Substitutions in a minibinder against a Crp/Fnr family regulator

The target was a Crp/Fnr family transcriptional regulator from Alphaproteobacteria.

Target sequence: MRGGSVGMSQQQTIGSLAGCELLKGLPEAEVATLERRCTWRRFKNGEQVLDRNSDSRDVMFVVEGQVQIVNYSTSGREIAYATVRQGGYFGELAAIDGLPRSASAVAQGTCVLAQIAPQVFMDFVISRPEASMALLHRLAKIIRTCDERIMDLSTLGAVQRVYLELLRLAEADPVTPETWVIYPLPTQSNIAARASTTRETVARVISQLSQEGLVKKKGKSLYIWDRDALAIRADKLTTPELTPR

Starting binder sequence: SRRRRTPEEEELRREIREIAEEIVDAVVEGDRERGVELWNQALERLRRLGSGSPRALLRELLRILAARI

This is the structural model for those sequences.
């Protein structure tokens, strides 16, 4: 079994782990040591970074770009669980428990990832209480997000799921905090994958909300003018009411 | 049955389990500073136990966390 470097000249350090949230506050020498143990990979938009069926247990740090965590339904429809943005990481479950991958990952835009062996990741994390707590907090958030999506699929119609996904994507505008913005706005196909519905449903919902003046697309942004109104629609499980005569 | 745990080992394991529950409490409450302190306390007990591993502690924490959420 061969140890040592991968042997490819283009896999030497081409980026820095300094922006990785898990590594914040660590001495530069420790980060540099870890950087040298990474395999650096580039991916194009839409390229599969990690296959659920892979034997690999490596952990990936997102140095540039972002990655979407996905699985596929029995009909082949993509179901998106999470986005891992620059400074984040993924693939850690297989490193932690040694079990097969739980999901696939797809590059969104051009990505640079740092790939690290599972034992190297685990030894690094378990020796540092701050990193261990950060990992636990992230896993708790992932579990909660998955639980919410399971409940949504069990109890909500397609339109309500689109509303909820828009609310999940939105962040308060730093300049006018009463305004909420999705930026960059994902494609309608991507939103549909996240909401477990069709692109046509997403298009219809956004068009209707725009017609009603509740949202406005502007460049790569979708502005949400009345977040509370959207939340009410998302929360409403319409029960037939007795109509007065 | 061949190797029996001493009373000290049993107490250390009990303490580690109690600390693990508190670490999960800290995670759920978002209290990172308390979690770090508790983690250090757990590591100290693991060192004294000699046979425990931080990796096994992490797996146990994940099990407890998953059951609570």
């Amino acid at each position: 079994m061969r140890g040592g470097s991968v042997g490819m000249s283009q896999q030497q350090t081409i980026g820095s782990l300094a922006g990785c949230e898990l590594l914040k506050g660590l001495p530069e020498a420790e980060v540099a040591t870890l950087e040298r143990r990474c395999t650096w990979r580039r991916f194009k938009n839409g390229e599969q970074v990690l296959d659920r069926n892979s034997d690999s247990r490596d952990v990936m740090f997102v140095v540039e770009g972002q990655v979407q965590i996905v699985n596929y339904s029995t009909s082949g429809r993509e179901i998106a669980y999470a986005t891992v943005r620059q400074g984040g990481y993924f693939g850690e479950l297989a490193a932690i428990d040694g079990l097969p991958r739980s999901a696939s990952a797809v590059a969104q835009g051009t990505c640079v990832l740092a790939q690290i062996a599972p034992q190297v990741f685990m030894d690094f994390v378990i020796s540092r209480p701050e990193a261990s707590m950060a990992l636990l907090h992230r896993l708790a958030k992932i579990i909660r997000t998955c639980d919410e999506r399971i409940m949504d699929l069990s109890t909500l119609g397609a339109v309500q799921r689109v509303y909820l996904e828009l609310l999940r994507l939105a962040e308060a505008d730093p300049v006018t905090p009463e305004t909420w913005v999705i930026y960059p706005l994902p494609t309608q196909s991507n939103i549909a994958a996240r909401a477990s519905t069709t692109r046509e449903t997403v298009a219809r919902v956004i068009s209707q909300l725009s017609q009603e003046g509740l949202v406005k697309k502007k460049g790569k942004s979708l502005y949400i003018w009345d977040r509370d109104a959207l939340a009410i629609r998302a929360d409403k499980l319409t029960t037939p009411e007795l109509t007065p005569r | 049955s061949r190797r029996r745990r001493t009373p000290e080992e049993e107490e250390l394991r009990r303490e580690i389990r109690e600390i693990a529950e508190e670490i999960v409490d800290a995670v759920v409450e978002g209290d990172r500073e308390r979690g770090v302190e508790l983690w250090n306390q757990a590591l100290e007990r693991l060192r004294r136990l000699g046979s425990g591993s931080p990796r096994a502690l992490l797996r146990e924490l994940l099990r407890i966390l998953a059951a609570r959420i």

Every structure and binding effect described here was predicted by computation, not measured.

The first trial made the substitution Arg55→His in helix 3 of the starting binder, which served as the baseline. Arg55 lay against target Met122 and formed a salt bridge with target Asp123. The prediction was that this was probably a neutral change, and it was not kept. Histidine retained only the methionine contact, suggesting that the salt bridge contributed little.

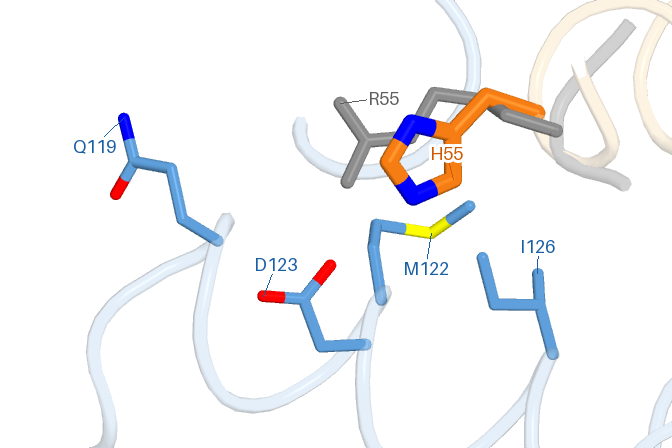
Arg55→His, with the old side chain gray, the new one orange, and target Gln119, Met122, Asp123 and Ile126 blue. Each close-up shows one of several predicted models, with close polar atoms joined by dashes; the text counts only contacts that most of the models share.

Trial 2 made Gly30→Leu in a binder loop, where the glycine grazed target His137. Predicted engagement of the target was reduced relative to the baseline. Leucine made no better contact, and it may have strained a loop suited to glycine's flexible backbone.

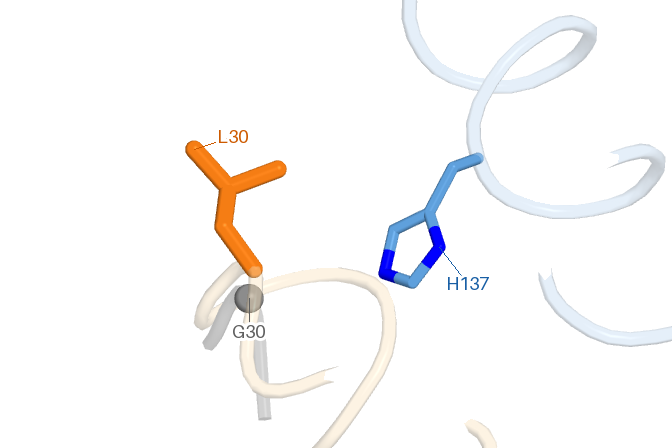
Gly30→Leu beside target His137.

Trial 3 tested Arg55→Leu, again replacing the arginine that met target Met122 and Asp123. The variant roughly matched the baseline in predicted affinity and was set aside. Leucine only brushed target Ile96, Met122 and Ile126, another sign that the starting design depended little on this arginine.

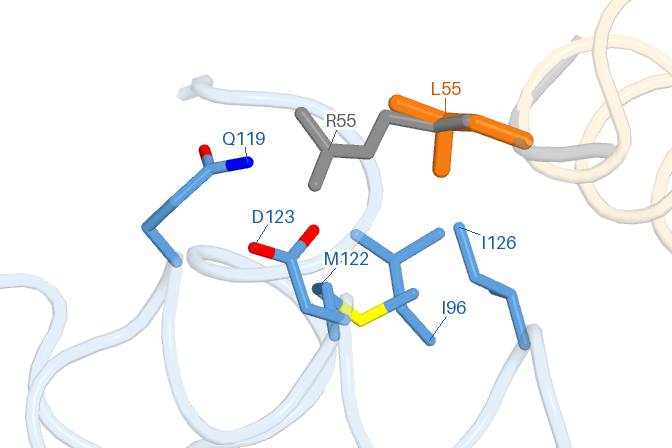
Arg55→Leu with target Ile96, Met122, Asp123 and Ile126.

Trial 4 combined Trp39→Val/Arg55→Ile. Trp39, in helix 2, rested on target Pro129, Ser132 and Leu136, and Arg55 met target Met122 and Asp123. A binder carrying both was expected to fall sharply in affinity. No reliable bound arrangement emerged. Since position 55 had tolerated other residues, losing the broad tryptophan ring was the likelier cause, though it was not tested alone.

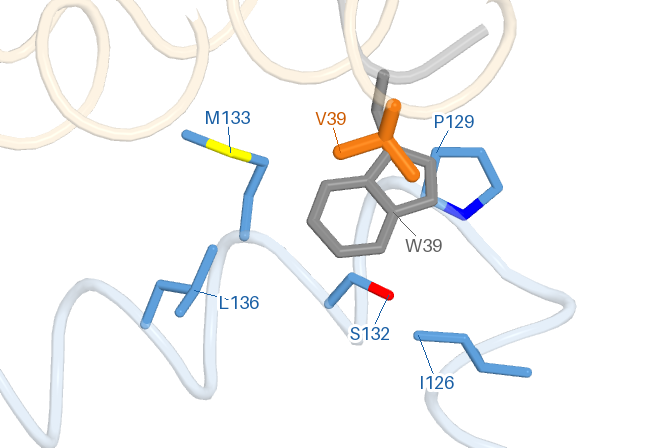
Trp39→Val with target Pro129, Ser132, Met133 and Leu136.

Trial 5 paired Val28→Asp/Val36→Phe. Val28, in helix 1, just reached target Arg144, while Val36, in helix 2, sat against target Pro129, Glu130 and Met133. With these substitutions, the modelled binder appeared to bind far less tightly. Its placement became uncertain. The ring may have crowded the target helix, or the new charge may have disturbed a nonpolar site.

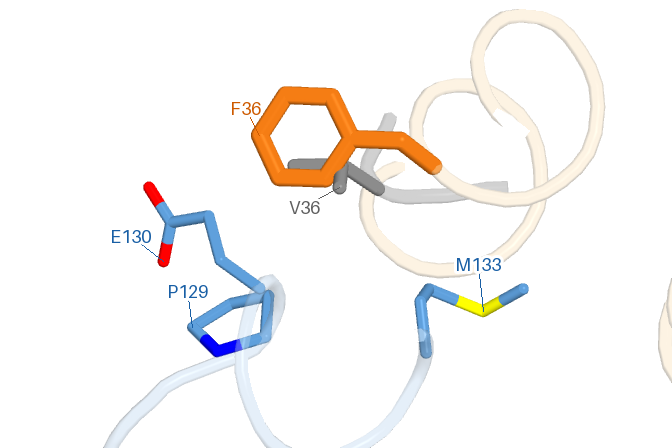
Val36→Phe with target Pro129, Glu130 and Met133.

Trial 6 made Val36→Ala/Leu58→Phe. Val36 touched target Pro129, Glu130 and Met133, and Leu58, in helix 3, touched target Ile96, Leu135 and Leu136. The computed result was probably a better binder, and it became the baseline.

Ala36 kept only the proline contact, while Phe58 kept the leucine's partners. Binder Trp39 left target Leu136 and gained hydrogen bonds to target Ser132 and the backbone of target Ile126, and binder Asn40 reached target Pro129. Alanine may have let helix 2 settle closer while phenylalanine filled a hydrophobic patch more fully, but their contributions could not be separated.

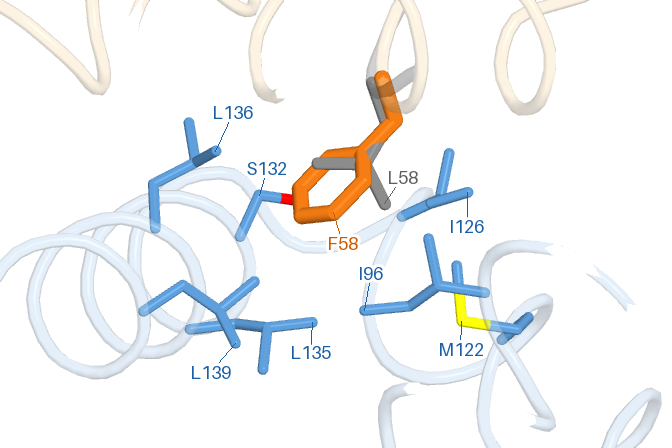
Leu58→Phe with target Ile96, Ile126, Leu135 and Leu136.

Trial 7 introduced Ala36→Leu/Arg59→Lys. Ala36 touched target Pro129. Arg59, in helix 3, lay along target Ile96 and Asp97 and hydrogen-bonded to the backbone of the former. Predicted engagement dropped far below the baseline. Leucine added target Glu130, but lysine held no stable contact, binder Trp39 lost its bond to target Ser132, and binder Asn40 left the proline. Bulk at position 36 may have pushed helix 2 away, and lysine may have been unable to replace arginine's longer reach.

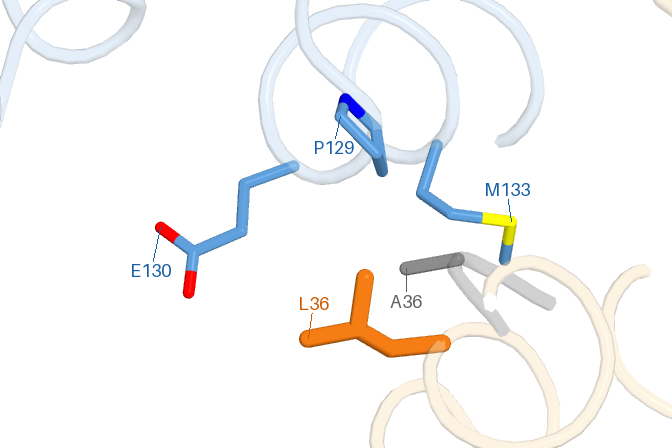
Ala36→Leu with target Pro129, Glu130 and Met133.

Trial 8 tested Phe58→Arg/Ile69→Arg. Phe58 sat on target Ile96, Leu135 and Leu136, and Ile69, at the binder's C terminus, on target Ala140, Ile143 and Arg144. The variant showed a large loss of predicted affinity. No dependable complex was modelled. Both substitutions brought charge to largely nonpolar surfaces, where shedding water would probably be costly, and target Arg144 may have added repulsion.

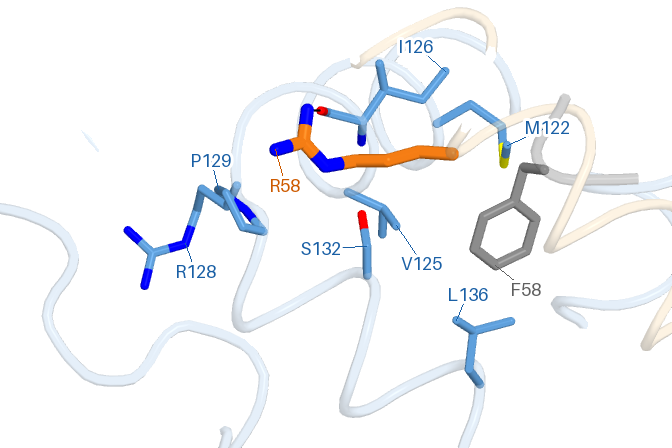
Phe58→Arg with target Met122, Ile126, Ser132 and Leu136.

Trial 9 made Ala36→Trp/Trp39→Phe. Ala36 met target Pro129, while Trp39 covered target Ile126, Pro129 and Ser132 and supplied hydrogen bonds. Were the binder to carry this pair, its affinity was predicted to fall steeply. The binding geometry was unresolved. Phenylalanine lacks tryptophan's hydrogen-bond donor, and a large ring at position 36 probably lacked room, so either could have been responsible.

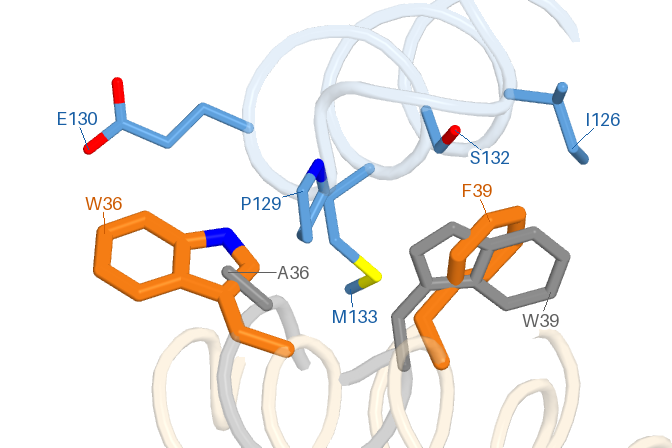
Ala36→Trp/Trp39→Phe with target Ile126, Pro129, Glu130, Ser132 and Met133.

Trial 10 combined Arg32→Leu/Arg55→His. Arg32, in helix 2, leaned on target His137 and hydrogen-bonded to it, and Arg55 now rested on target Ile126. With this pair, the binder appeared in the prediction to bind more tightly, and both substitutions entered the baseline.

Leu32 lay against target Met133 and His137. His55 touched target Met122 and Ile126 and hydrogen-bonded to target Asp123. Binder Ile23 and Trp39 replaced Val27 against target Met133, and binder Phe58 reached target Ile126. Better nonpolar enclosure of the methionine was a plausible explanation. Arg55→His alone had been neutral, but in a different background, so the gain could not be assigned to leucine alone.

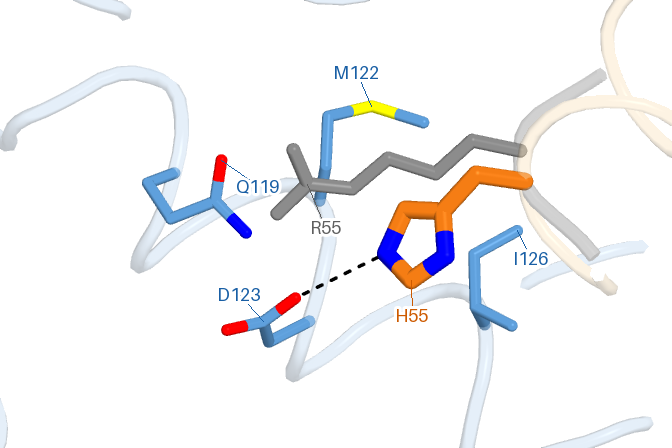
Arg55→His with target Gln119, Met122, Asp123 and Ile126.

Trial 11 tested Ala36→Leu by itself, with the alanine now touching target Pro129 and Glu130. By prediction, this was probably a much worse binder. Leucine also reached target Met133, but the surrounding contacts shifted. Although some new ones formed, binder Ile23, Trp39 and Phe58 lost target Met133, Ile126 and Ile96, respectively. Extra bulk here seemed sufficient to unseat the neighbouring side chains.

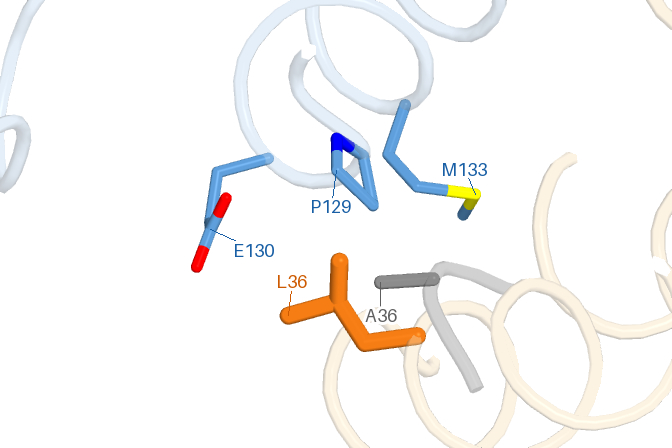
Ala36→Leu beside target Pro129, Glu130 and Met133.

Trial 12 made Leu61→Asp/Leu65→Ala in helix 3. Both leucines contacted target Leu136, and Leu65 also met target Ala140. Computed engagement was greatly reduced relative to the baseline. The binder could not be placed with confidence. Setting a carboxylate against a leucine while shortening the next side chain along the helix face probably broke up the hydrophobic centre of the interface.

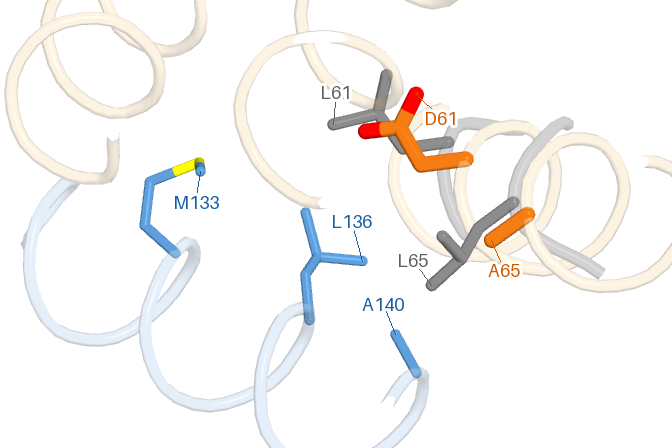
Leu61→Asp/Leu65→Ala with target Met133, Leu136 and Ala140.

Trial 13 introduced Leu62→Val in helix 3, where the leucine touched target Leu139. The variant gained predicted affinity and became the baseline. Valine preserved the contact, and binder Leu65 now reached the same target residue. The shorter side chain may have made room for its neighbour while keeping the surface nonpolar.

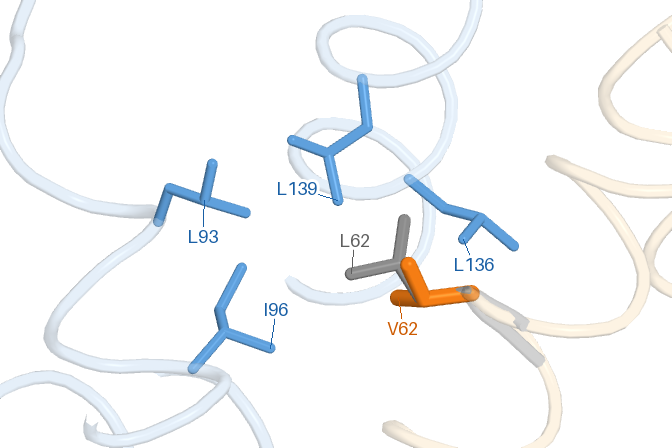
Leu62→Val with target Leu93, Ile96, Leu136 and Leu139.

Trial 14 paired Ile23→Leu/Asn40→Asp. Ile23, in helix 1, rested on target Met133, and Asn40, in helix 2, on target Pro129. A binder carrying them was expected to lose affinity. Leu23 kept the methionine contact and binder Phe58 gained target Met122, but Asp40 only skimmed the proline. A negative charge may have been unwelcome near target Glu130, although an effect of Leu23 could not be excluded.

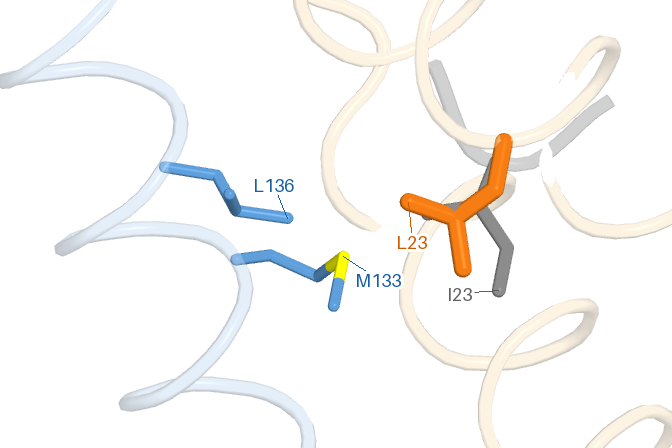
Ile23→Leu with target Met133 and Leu136.

Trial 15 made Glu9→Asp/Leu32→Glu. Glu9, in helix 1, had no lasting contact with the target, whereas Leu32 lay on target Met133 and His137. With both substitutions, the modelled binder appeared to bind less tightly. Glu32 scarcely reached either partner, and binder Leu65 lost target Ile143, although binder Trp39 bonded to target Ser132 and binder Pro54 met target Ile126. Lost nonpolar packing at position 32 was the likelier cause.

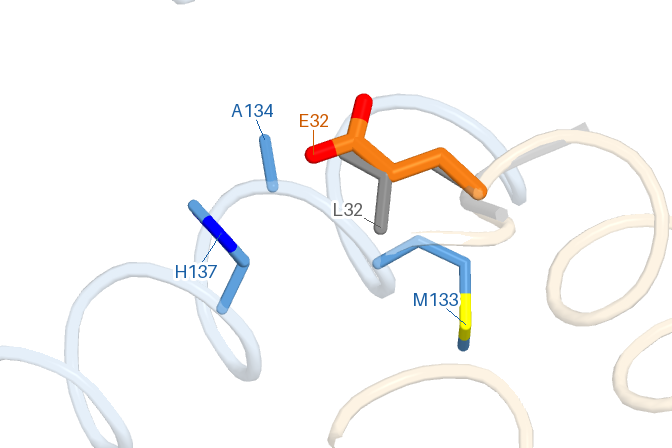
Leu32→Glu with target Met133, Ala134 and His137.

Trial 16 combined Ala36→Ser/Leu65→Phe. Ala36 touched target Pro129, and Leu65 nestled among target Leu136, Leu139, Ala140 and Ile143. The computed result was probably a far worse binder. No trustworthy bound structure was obtained. Serine adds little bulk, so its polarity or weaker helix preference might have mattered, or the rigid phenylalanine might not have fitted the leucine's site.

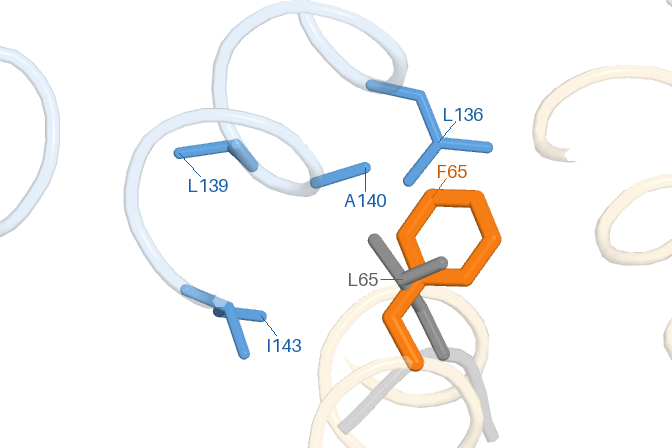
Leu65→Phe with target Leu136, Leu139, Ala140 and Ile143.

Trial 17 tested Ala36→His, replacing the methyl group that met target Pro129. Predicted engagement was much weaker than at the baseline. Histidine touched target Pro129, Glu130 and Met133, just as leucine had in trial 11. The wider contact did not itself explain the loss, but similar outcomes from two chemically different residues pointed to limited space.

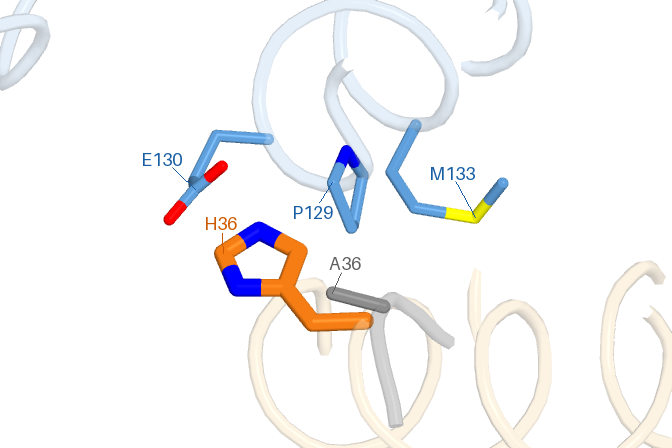
Ala36→His with target Pro129, Glu130 and Met133.

Trial 18 made Val27→Ile/Leu43→Val. Val27, in helix 1, contacted target Leu136 and His137, and Leu43, in helix 2, lightly touched target Ile126. The variant lost predicted affinity. Ile27 added target Met133, but Val43 made no consistent contact. Binder Trp39 lost its bond to the target backbone, and binder Arg59 and Leu65 lost target Ile96 and Leu139, respectively. Either change in size may have shifted how the helices sat.

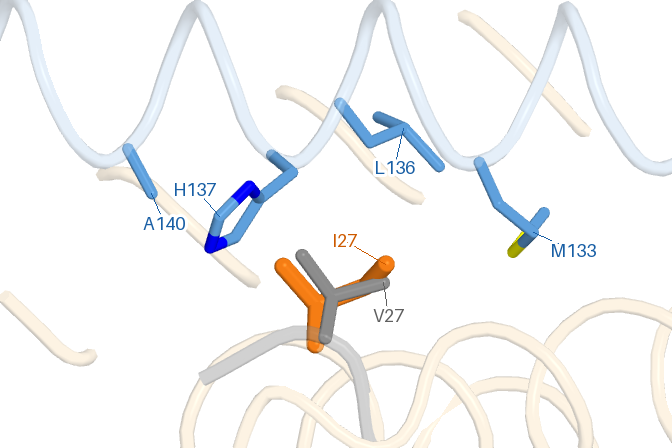
Val27→Ile with target Met133, Leu136, His137 and Ala140.

The best design was the baseline established in trial 13, carrying Arg32→Leu/Val36→Ala/Arg55→His/Leu58→Phe/Leu62→Val. It was predicted to be a far better binder than the starting design, and its interface was modelled with confidence.

Final binder sequence: SRRRRTPEEEELRREIREIAEEIVDAVVEGDLERGAELWNQALERLRRLGSGSPHALFRELVRILAARI

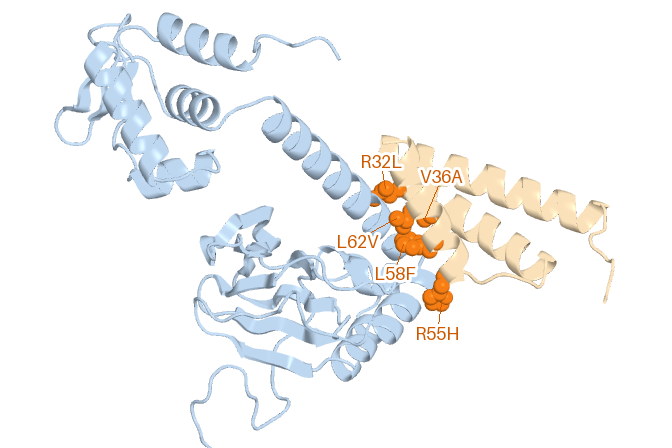
The final complex, with the target pale blue, the binder pale orange, and side chains that differ from the start as orange spheres.

Overall, the predictions favored a closely fitted hydrophobic face on binder helix 3. Phe58 covered the patch around target Ile96, Ile126, Leu135 and Leu136, while the binder's aliphatic Leu61, Val62, Leu65 and Ile69 followed the target helix from Leu136 to Arg144. Valine was preferred to leucine at position 62, the only gain traced to a single substitution.

On helix 2, the favored design had a small alanine at position 36 against target Pro129, and a tryptophan at 39 that combined broad packing with a hydrogen bond to the backbone of target Ile126. The binder's nonpolar Ile23, Val27 and Leu32 gathered around target Met133 and His137. Binder Asn40 and Arg59 supplied further contacts, and position 55 was tolerant, ending as a histidine bonded to target Asp123.

The predictions argued most directly against bulky residues at position 36 and against leucine in place of the loop's Gly30. Paired substitutions also suggested avoiding replacement of Trp39, a change of size at Leu65, and charge at the nonpolar positions 32, 58, 61 and 69. A side chain that touched more of the target was often less favored than one that let its neighbours settle into place.